The target is an Hpt domain-containing protein from Sharpea.

Target sequence: MKREDCILHGINYDDGVHRVVDNEELYQHFLKIFPQDPSYYELVNALASKKAEEAFQAAHKLKGVAANLSLDALYKPVCILVEELRRHDLSHIDQSFPPVKKAYVDIVDFITHSS

Starting nanobody binder, numbered sequentially along the chain: EVQLQASGGGLVQAGGSLRLSCAASRSISTMRYLGWYRQAPGKQRELVASIFRDGELMYPDSVKGRFAISRDNAENTVYLQMNSLKPEDTAVYYCNTVDETFGMFWGQGTQVTVSS

In silico complex, binder last:
């Protein structure tokens, strides 16, 4: 994966490499295995079942993963969703979840087709 | 949080061997990554060995064939076998891990000194 292509897809490449002590190969490997993380699908399932606490826990994990991998395009909308779910407020999901889905799908599609 | 404690360093002559150990405070079987790094005085920390959850191994050319990383999930311990040691291997050696949320944790270092 090229640095410039990562940036175009909302991946803060330089920050991500810095977090792993400038080990670019390690960061590339972590990006490649990010699609295996279950947090997004756990979130989708919890929202479909209207289980607010489970949705919060899943979104909070996804937020942590996005932060640790410097997935800025995913991190930003997940932060909004996490704060709504912390209050167990499901009334705004139709507005707050689609940006999370779009960012997640865009990043996963990029990673999957770039190797 | 994961606490890591590295040990097994010491003084050794060139051509010698050492085995470093890194004990983890919780199960390493779920960790995405276990690694050894080193830092010589005045230099940046550099990778010396990696093992991923699927068993894939990575080594830089400077240590390939001389160093071997391994793990014992039952003892929650990571090892670094260092053979054919050279004076340029003199450094503080650190272990680290990356957990299931990609959070990175570091141990205290252990000094390895290789005399000529």

All structures and changes in binding described here are computed predictions, not measurements.

The first variant is M58Y/V98F. In the starting design, our baseline, M58 in CDR2 grazes the target's E25, and V98 in CDR3 rests against the target's F30. Seemingly, this variant's predicted affinity is far lower than the baseline's. Y58 packs on E25 and F98 reaches the target's V20, L26, F30 and L69, but the binder's F102 loses the target's F30, I33 and V65. The binder's E100 also ends up near the like-charged target D37. The larger residue at 98 may be crowding F102 out.

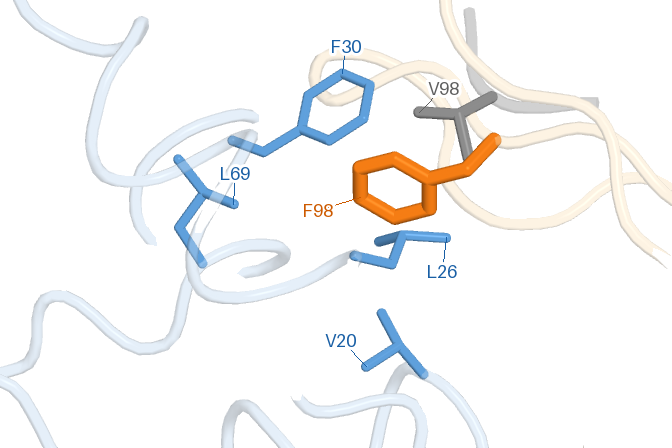
V98F with target V20, L26, F30 and L69, showing the old side chain in gray, the new one in orange and the target's residues in blue. Only one of the repeated predictions is pictured each time, with dashes for its possible hydrogen bonds; some don't hold up in repeat predictions, and the text doesn't count them.

V98Y changes only the valine that lies against target F30. Should this edit be made, recognition of the target is predicted to deteriorate sharply. Y98 still touches F30, but the binder's F102 loses the same partners as before, and its E100 again approaches target D37. With no second edit involved, this suggests that an aromatic ring at 98 is enough to disturb CDR3.

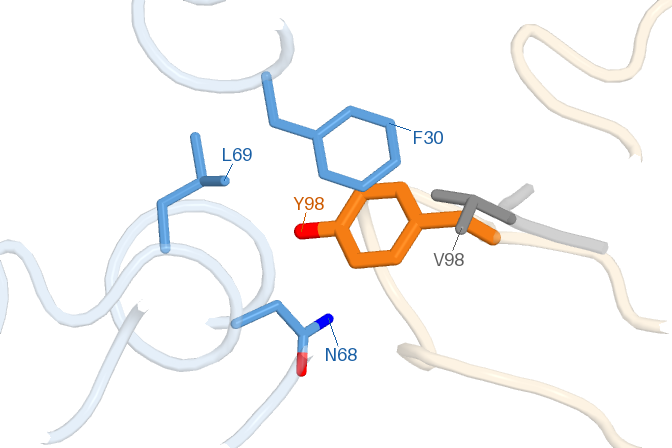
V98Y with target F30, N68 and L69.

F52T/F102Q replaces two aromatic residues: F52 in CDR2, which packs on target L26 and H29, and F102 in CDR3, which sits among target F30, I33, V65 and L69. Relative to the baseline, it probably binds far worse, according to the prediction. No reliable pose emerges, so there are no new contacts to read. Polar side chains plausibly suit these largely nonpolar surfaces poorly, though the two effects cannot be separated.

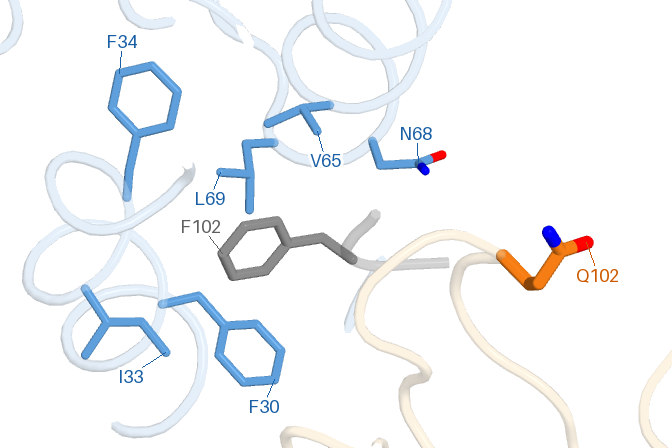
F102Q, with the variant laid onto the earlier design's pose, beside target F30, I33, V65 and L69.

V98I/G103A adds a little bulk to the valine on target F30 and to a CDR3 glycine that brushes target N68. The variant's computed affinity appears about the same as the baseline's. I98 keeps the F30 contact, and A103 remains at the fringe of N68. Position 98 seems to accept a modestly larger aliphatic side chain. The baseline stays as it is.

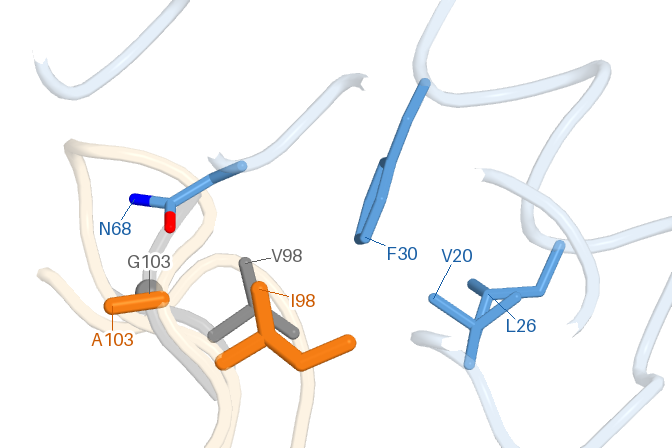
V98I/G103A with target V20, L26, F30 and N68.

In R32S/T101I, the CDR1 arginine being replaced forms a salt bridge with target D37, and the CDR3 threonine makes a backbone hydrogen bond to target N68. With these edits, recognition is expected to deteriorate. S32 finds no lasting partner, while I101 keeps the hydrogen bond and packs on target K61 and V65. The lost salt bridge is one possible cause, but serine itself or the branched isoleucine could also be responsible.

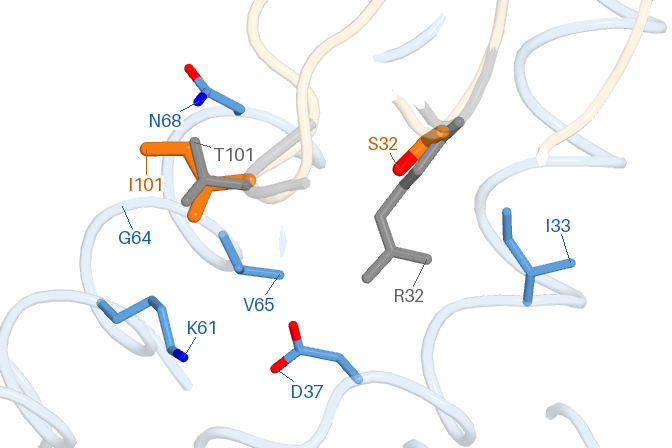
R32S/T101I with target D37, K61, V65 and N68.

G103K/M104F edits neighbors in CDR3, the glycine at the edge of target N68 and a methionine that packs on target V20. Relative to the baseline, this variant is predicted to bind better. K103 makes only glancing contact with N68, F104 touches both V20 and target F30, and the binder's F52 now reaches F30 too. Fuller coverage of that ring may help, as may replacing a flexible glycine. Both edits enter the baseline.

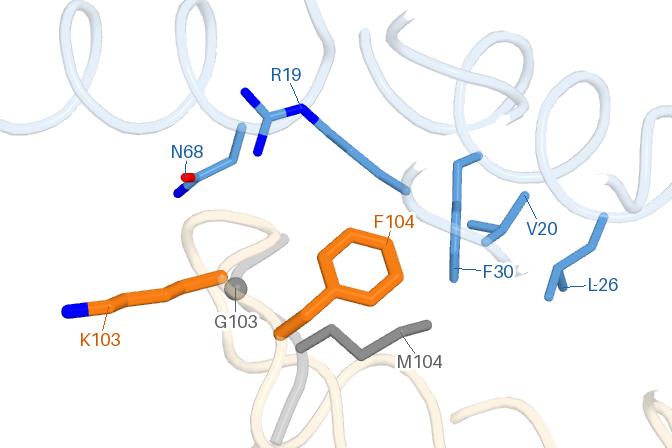
G103K/M104F with target V20, F30 and N68.

T101S/F104M trims the threonine, which now packs on target V65 as well as bonding to N68, and restores methionine in place of the ring on target V20 and F30. Seemingly, predicted affinity is about the same as the baseline's. S101 keeps the backbone bond but leaves V65. Binder positions 104 and 52 both lose F30, while the framework residue Y37 gains a hydrogen bond to target N23. The extra F30 packing therefore looks dispensable, unless other changes offset its loss. Neither edit is kept.

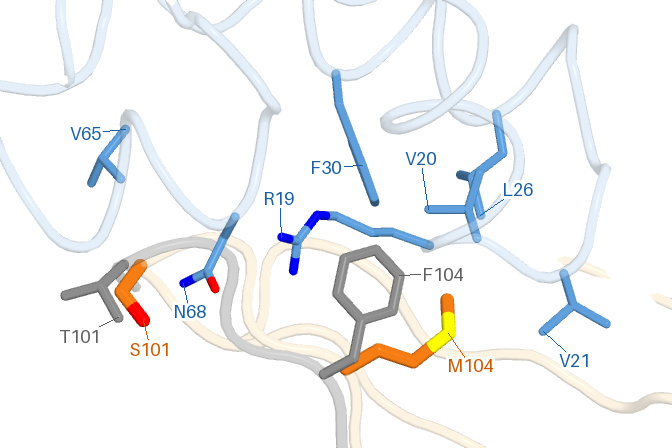
T101S/F104M with target V20, F30, V65 and N68.

F102W enlarges the ring seated among target F30, I33, V65 and L69. Should it be made, modelled recognition deteriorates greatly. W102 retains those partners and adds target F34, while the binder's T101 slips off V65. The contacts alone hardly explain so large a drop. One inference is that the site fits phenylalanine closely and takes an indole only with strain.

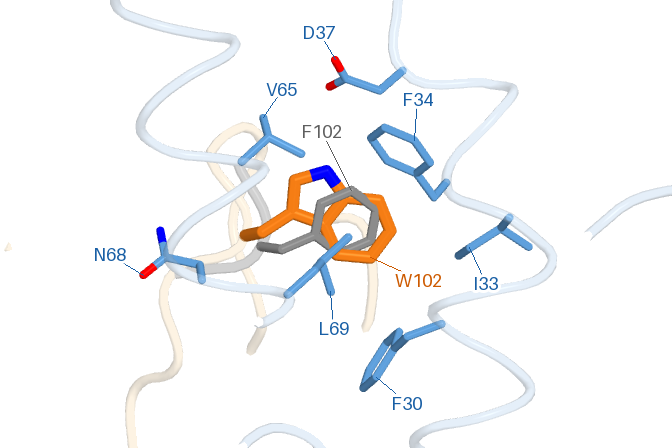
F102W with target F30, I33, F34, V65 and L69.

R32Q/Y33Q changes the CDR1 arginine paired with target D37 and the tyrosine lying on target L26 and F30. Relative to the baseline, the prediction is that it probably binds better. Q32 gives up the salt bridge and only skims target I33. Q33 keeps the tyrosine's partners, and the binder's M58 gains target H29. The salt bridge is evidently not essential, and a slimmer residue at 33 may let CDR2 settle closer, although neither edit is tested alone. Both are carried forward.

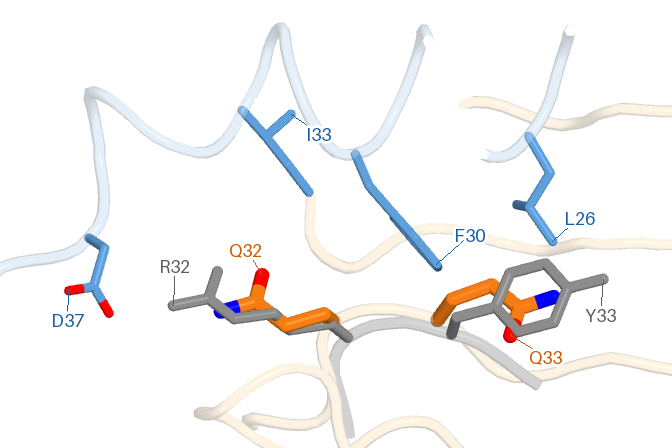
R32Q/Y33Q with target L26, F30, I33 and D37.

F102L puts an aliphatic side chain where the ring meets target F30, I33, V65 and L69. This variant's computed affinity appears lower than the baseline's. L102 holds F30 and L69 but no longer reaches I33 or V65, and the binder's Q33 loses target L26. Leucine is suitably hydrophobic, but it seems too small to span the site.

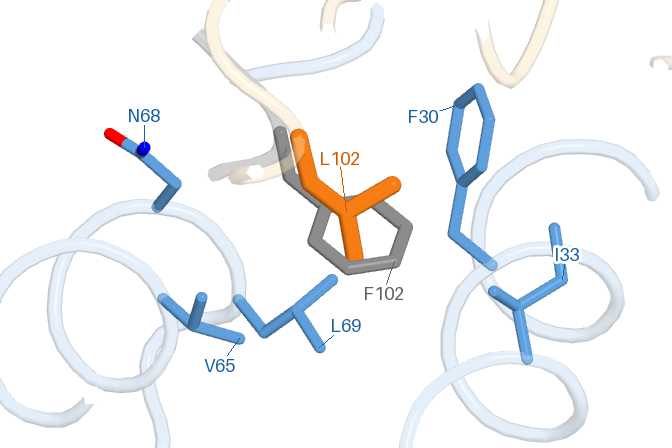
F102L with target F30, I33, V65 and L69.

F104L makes the same substitution at the ring that packs on target V20 and F30. If it is made, recognition is predicted to improve. L104 itself does little more than brush target R19. The gains are in the binder's framework, where Y37 hydrogen-bonds to the backbone of target V20 and L47 packs on target L26. A more compact residue at 104 may allow this face of the nanobody to seat better. The baseline now carries L104.

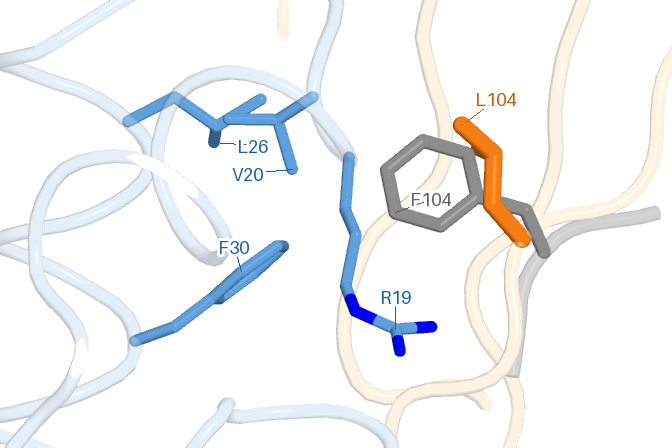
F104L with target R19, V20, L26 and F30.

S50D/F102G places a charge at a CDR2 serine just within reach of target L26, and removes the side chain that contacts target F30, I33, V65 and L69. Relative to the baseline, it is expected to bind far worse. The variant has no dependable pose. Glycine would leave the hydrophobic site empty, and aspartate would put a carboxylate beside a leucine, so either edit could contribute.

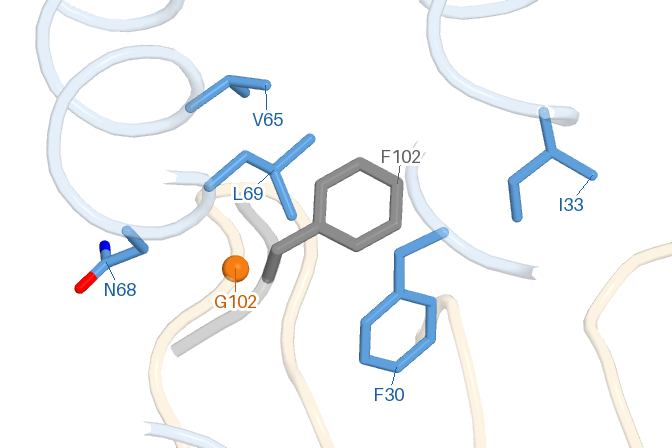
F102G with target F30, I33, V65 and L69.

M58H/F102V alters the methionine, which now lies across target E25, L26 and H29, together with the phenylalanine among target F30, I33, V65 and L69. Seemingly, predicted affinity is far below the baseline's. H58 only grazes E25, and V102 keeps just F30 and L69. The binder's Q32 and L104 pick up packing on target I33 and V20, respectively, but its Y37 loses the hydrogen bond, L47 leaves L26 and F52 leaves F30. Weaker packing at both edited sites probably shifts the whole fit.

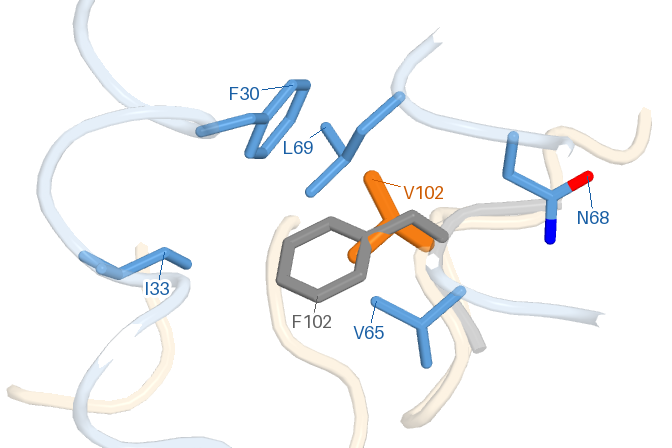
F102V with target F30, I33, V65 and L69.

T101L/K103N replaces the threonine that touches target V65 and bonds to N68, and the lysine on the margin of N68. Should these edits be made, modelled recognition continues essentially unaltered. L101 keeps the backbone bond and V65 and adds target K61. N103 hydrogen-bonds to N68, while the binder's L47 loses target L26. The gains may be small or may cancel against that loss, and the baseline is retained.

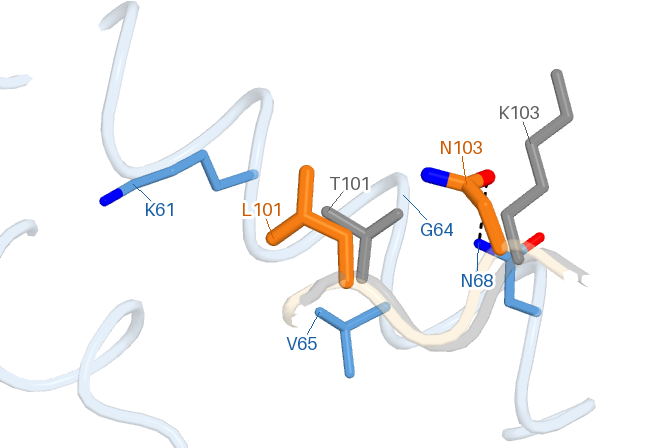
T101L/K103N with target K61, V65 and N68.

F52W/F102D enlarges the CDR2 ring on target L26, H29 and F30 and substitutes an acid for the CDR3 ring on target F30, I33, V65 and L69. Relative to the baseline, it probably binds far worse by the computed estimate. No trustworthy pose is found. Burying a charge among nonpolar residues is usually costly, which makes D102 a likely cause and leaves the effect of W52 unknown.

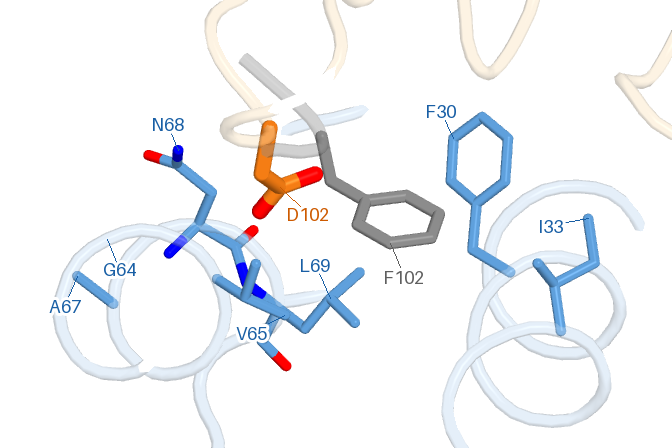
F102D, with the variant laid onto the earlier design's pose, beside target F30, I33, V65 and L69.

F52I changes only the ring that spans target L26, H29 and F30. The variant's predicted affinity appears far lower than the baseline's. I52 keeps H29 alone, and the binder's L47 also comes away from L26. Hydrophobicity by itself seems insufficient here, since a branched side chain cannot cover the helix surface as a broad, flat ring does.

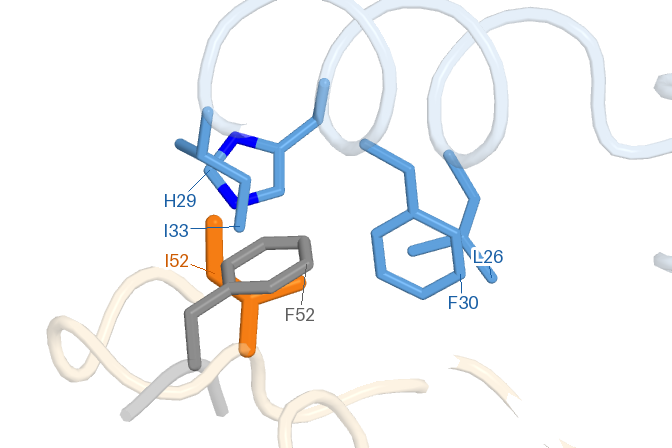
F52I with target L26, H29 and F30.

The best design overall carries R32Q, Y33Q, G103K and M104L relative to the start. It is predicted to bind far better than the starting nanobody, and its interface is modelled with confidence.

Final sequence: EVQLQASGGGLVQAGGSLRLSCAASRSISTMQQLGWYRQAPGKQRELVASIFRDGELMYPDSVKGRFAISRDNAENTVYLQMNSLKPEDTAVYYCNTVDETFKLFWGQGTQVTVSS

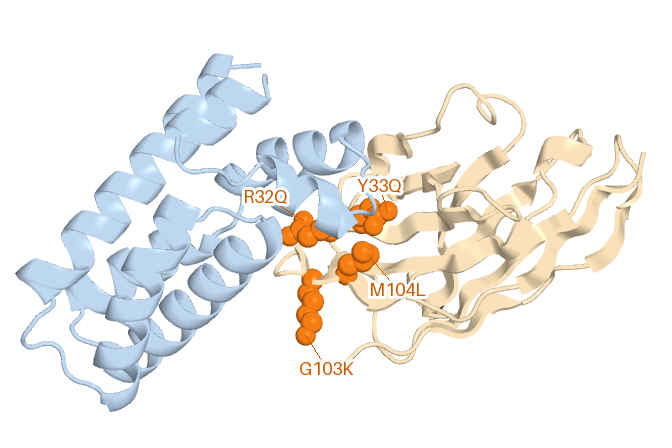
The final complex, with the target in pale blue, the binder in pale orange and the side chains that differ from the start as orange spheres.

For this target, the predictions favor well-fitted hydrophobic coverage of the helical surface around F30. Two binder phenylalanines appear to carry the interface: F102 against target F30, I33, V65 and L69, and F52 against target L26, H29 and F30. Single edits to a larger or smaller residue at 102, or to isoleucine at 52, all lower predicted binding, and every variant with glycine or a polar or charged residue at 102 loses its pose. Binder position 98 is best kept aliphatic, as valine or isoleucine, because rings there appear to displace F102. Methionine suits 58, along target E25, L26 and H29, although its replacements come only in combined edits.

Around this core, the predictions favor glutamines at binder positions 32 and 33 as a pair, and leucine over phenylalanine at 104, which goes with framework Y37 and L47 meeting target V20 and L26. Position 101 keeps its backbone bond to target N68 with every side chain tried, and 103 seems tolerant. The salt bridge to target D37 is not required. Avoid adding bulk merely to gain contacts, since several variants that touch more of the target at the edited position are predicted to bind worse.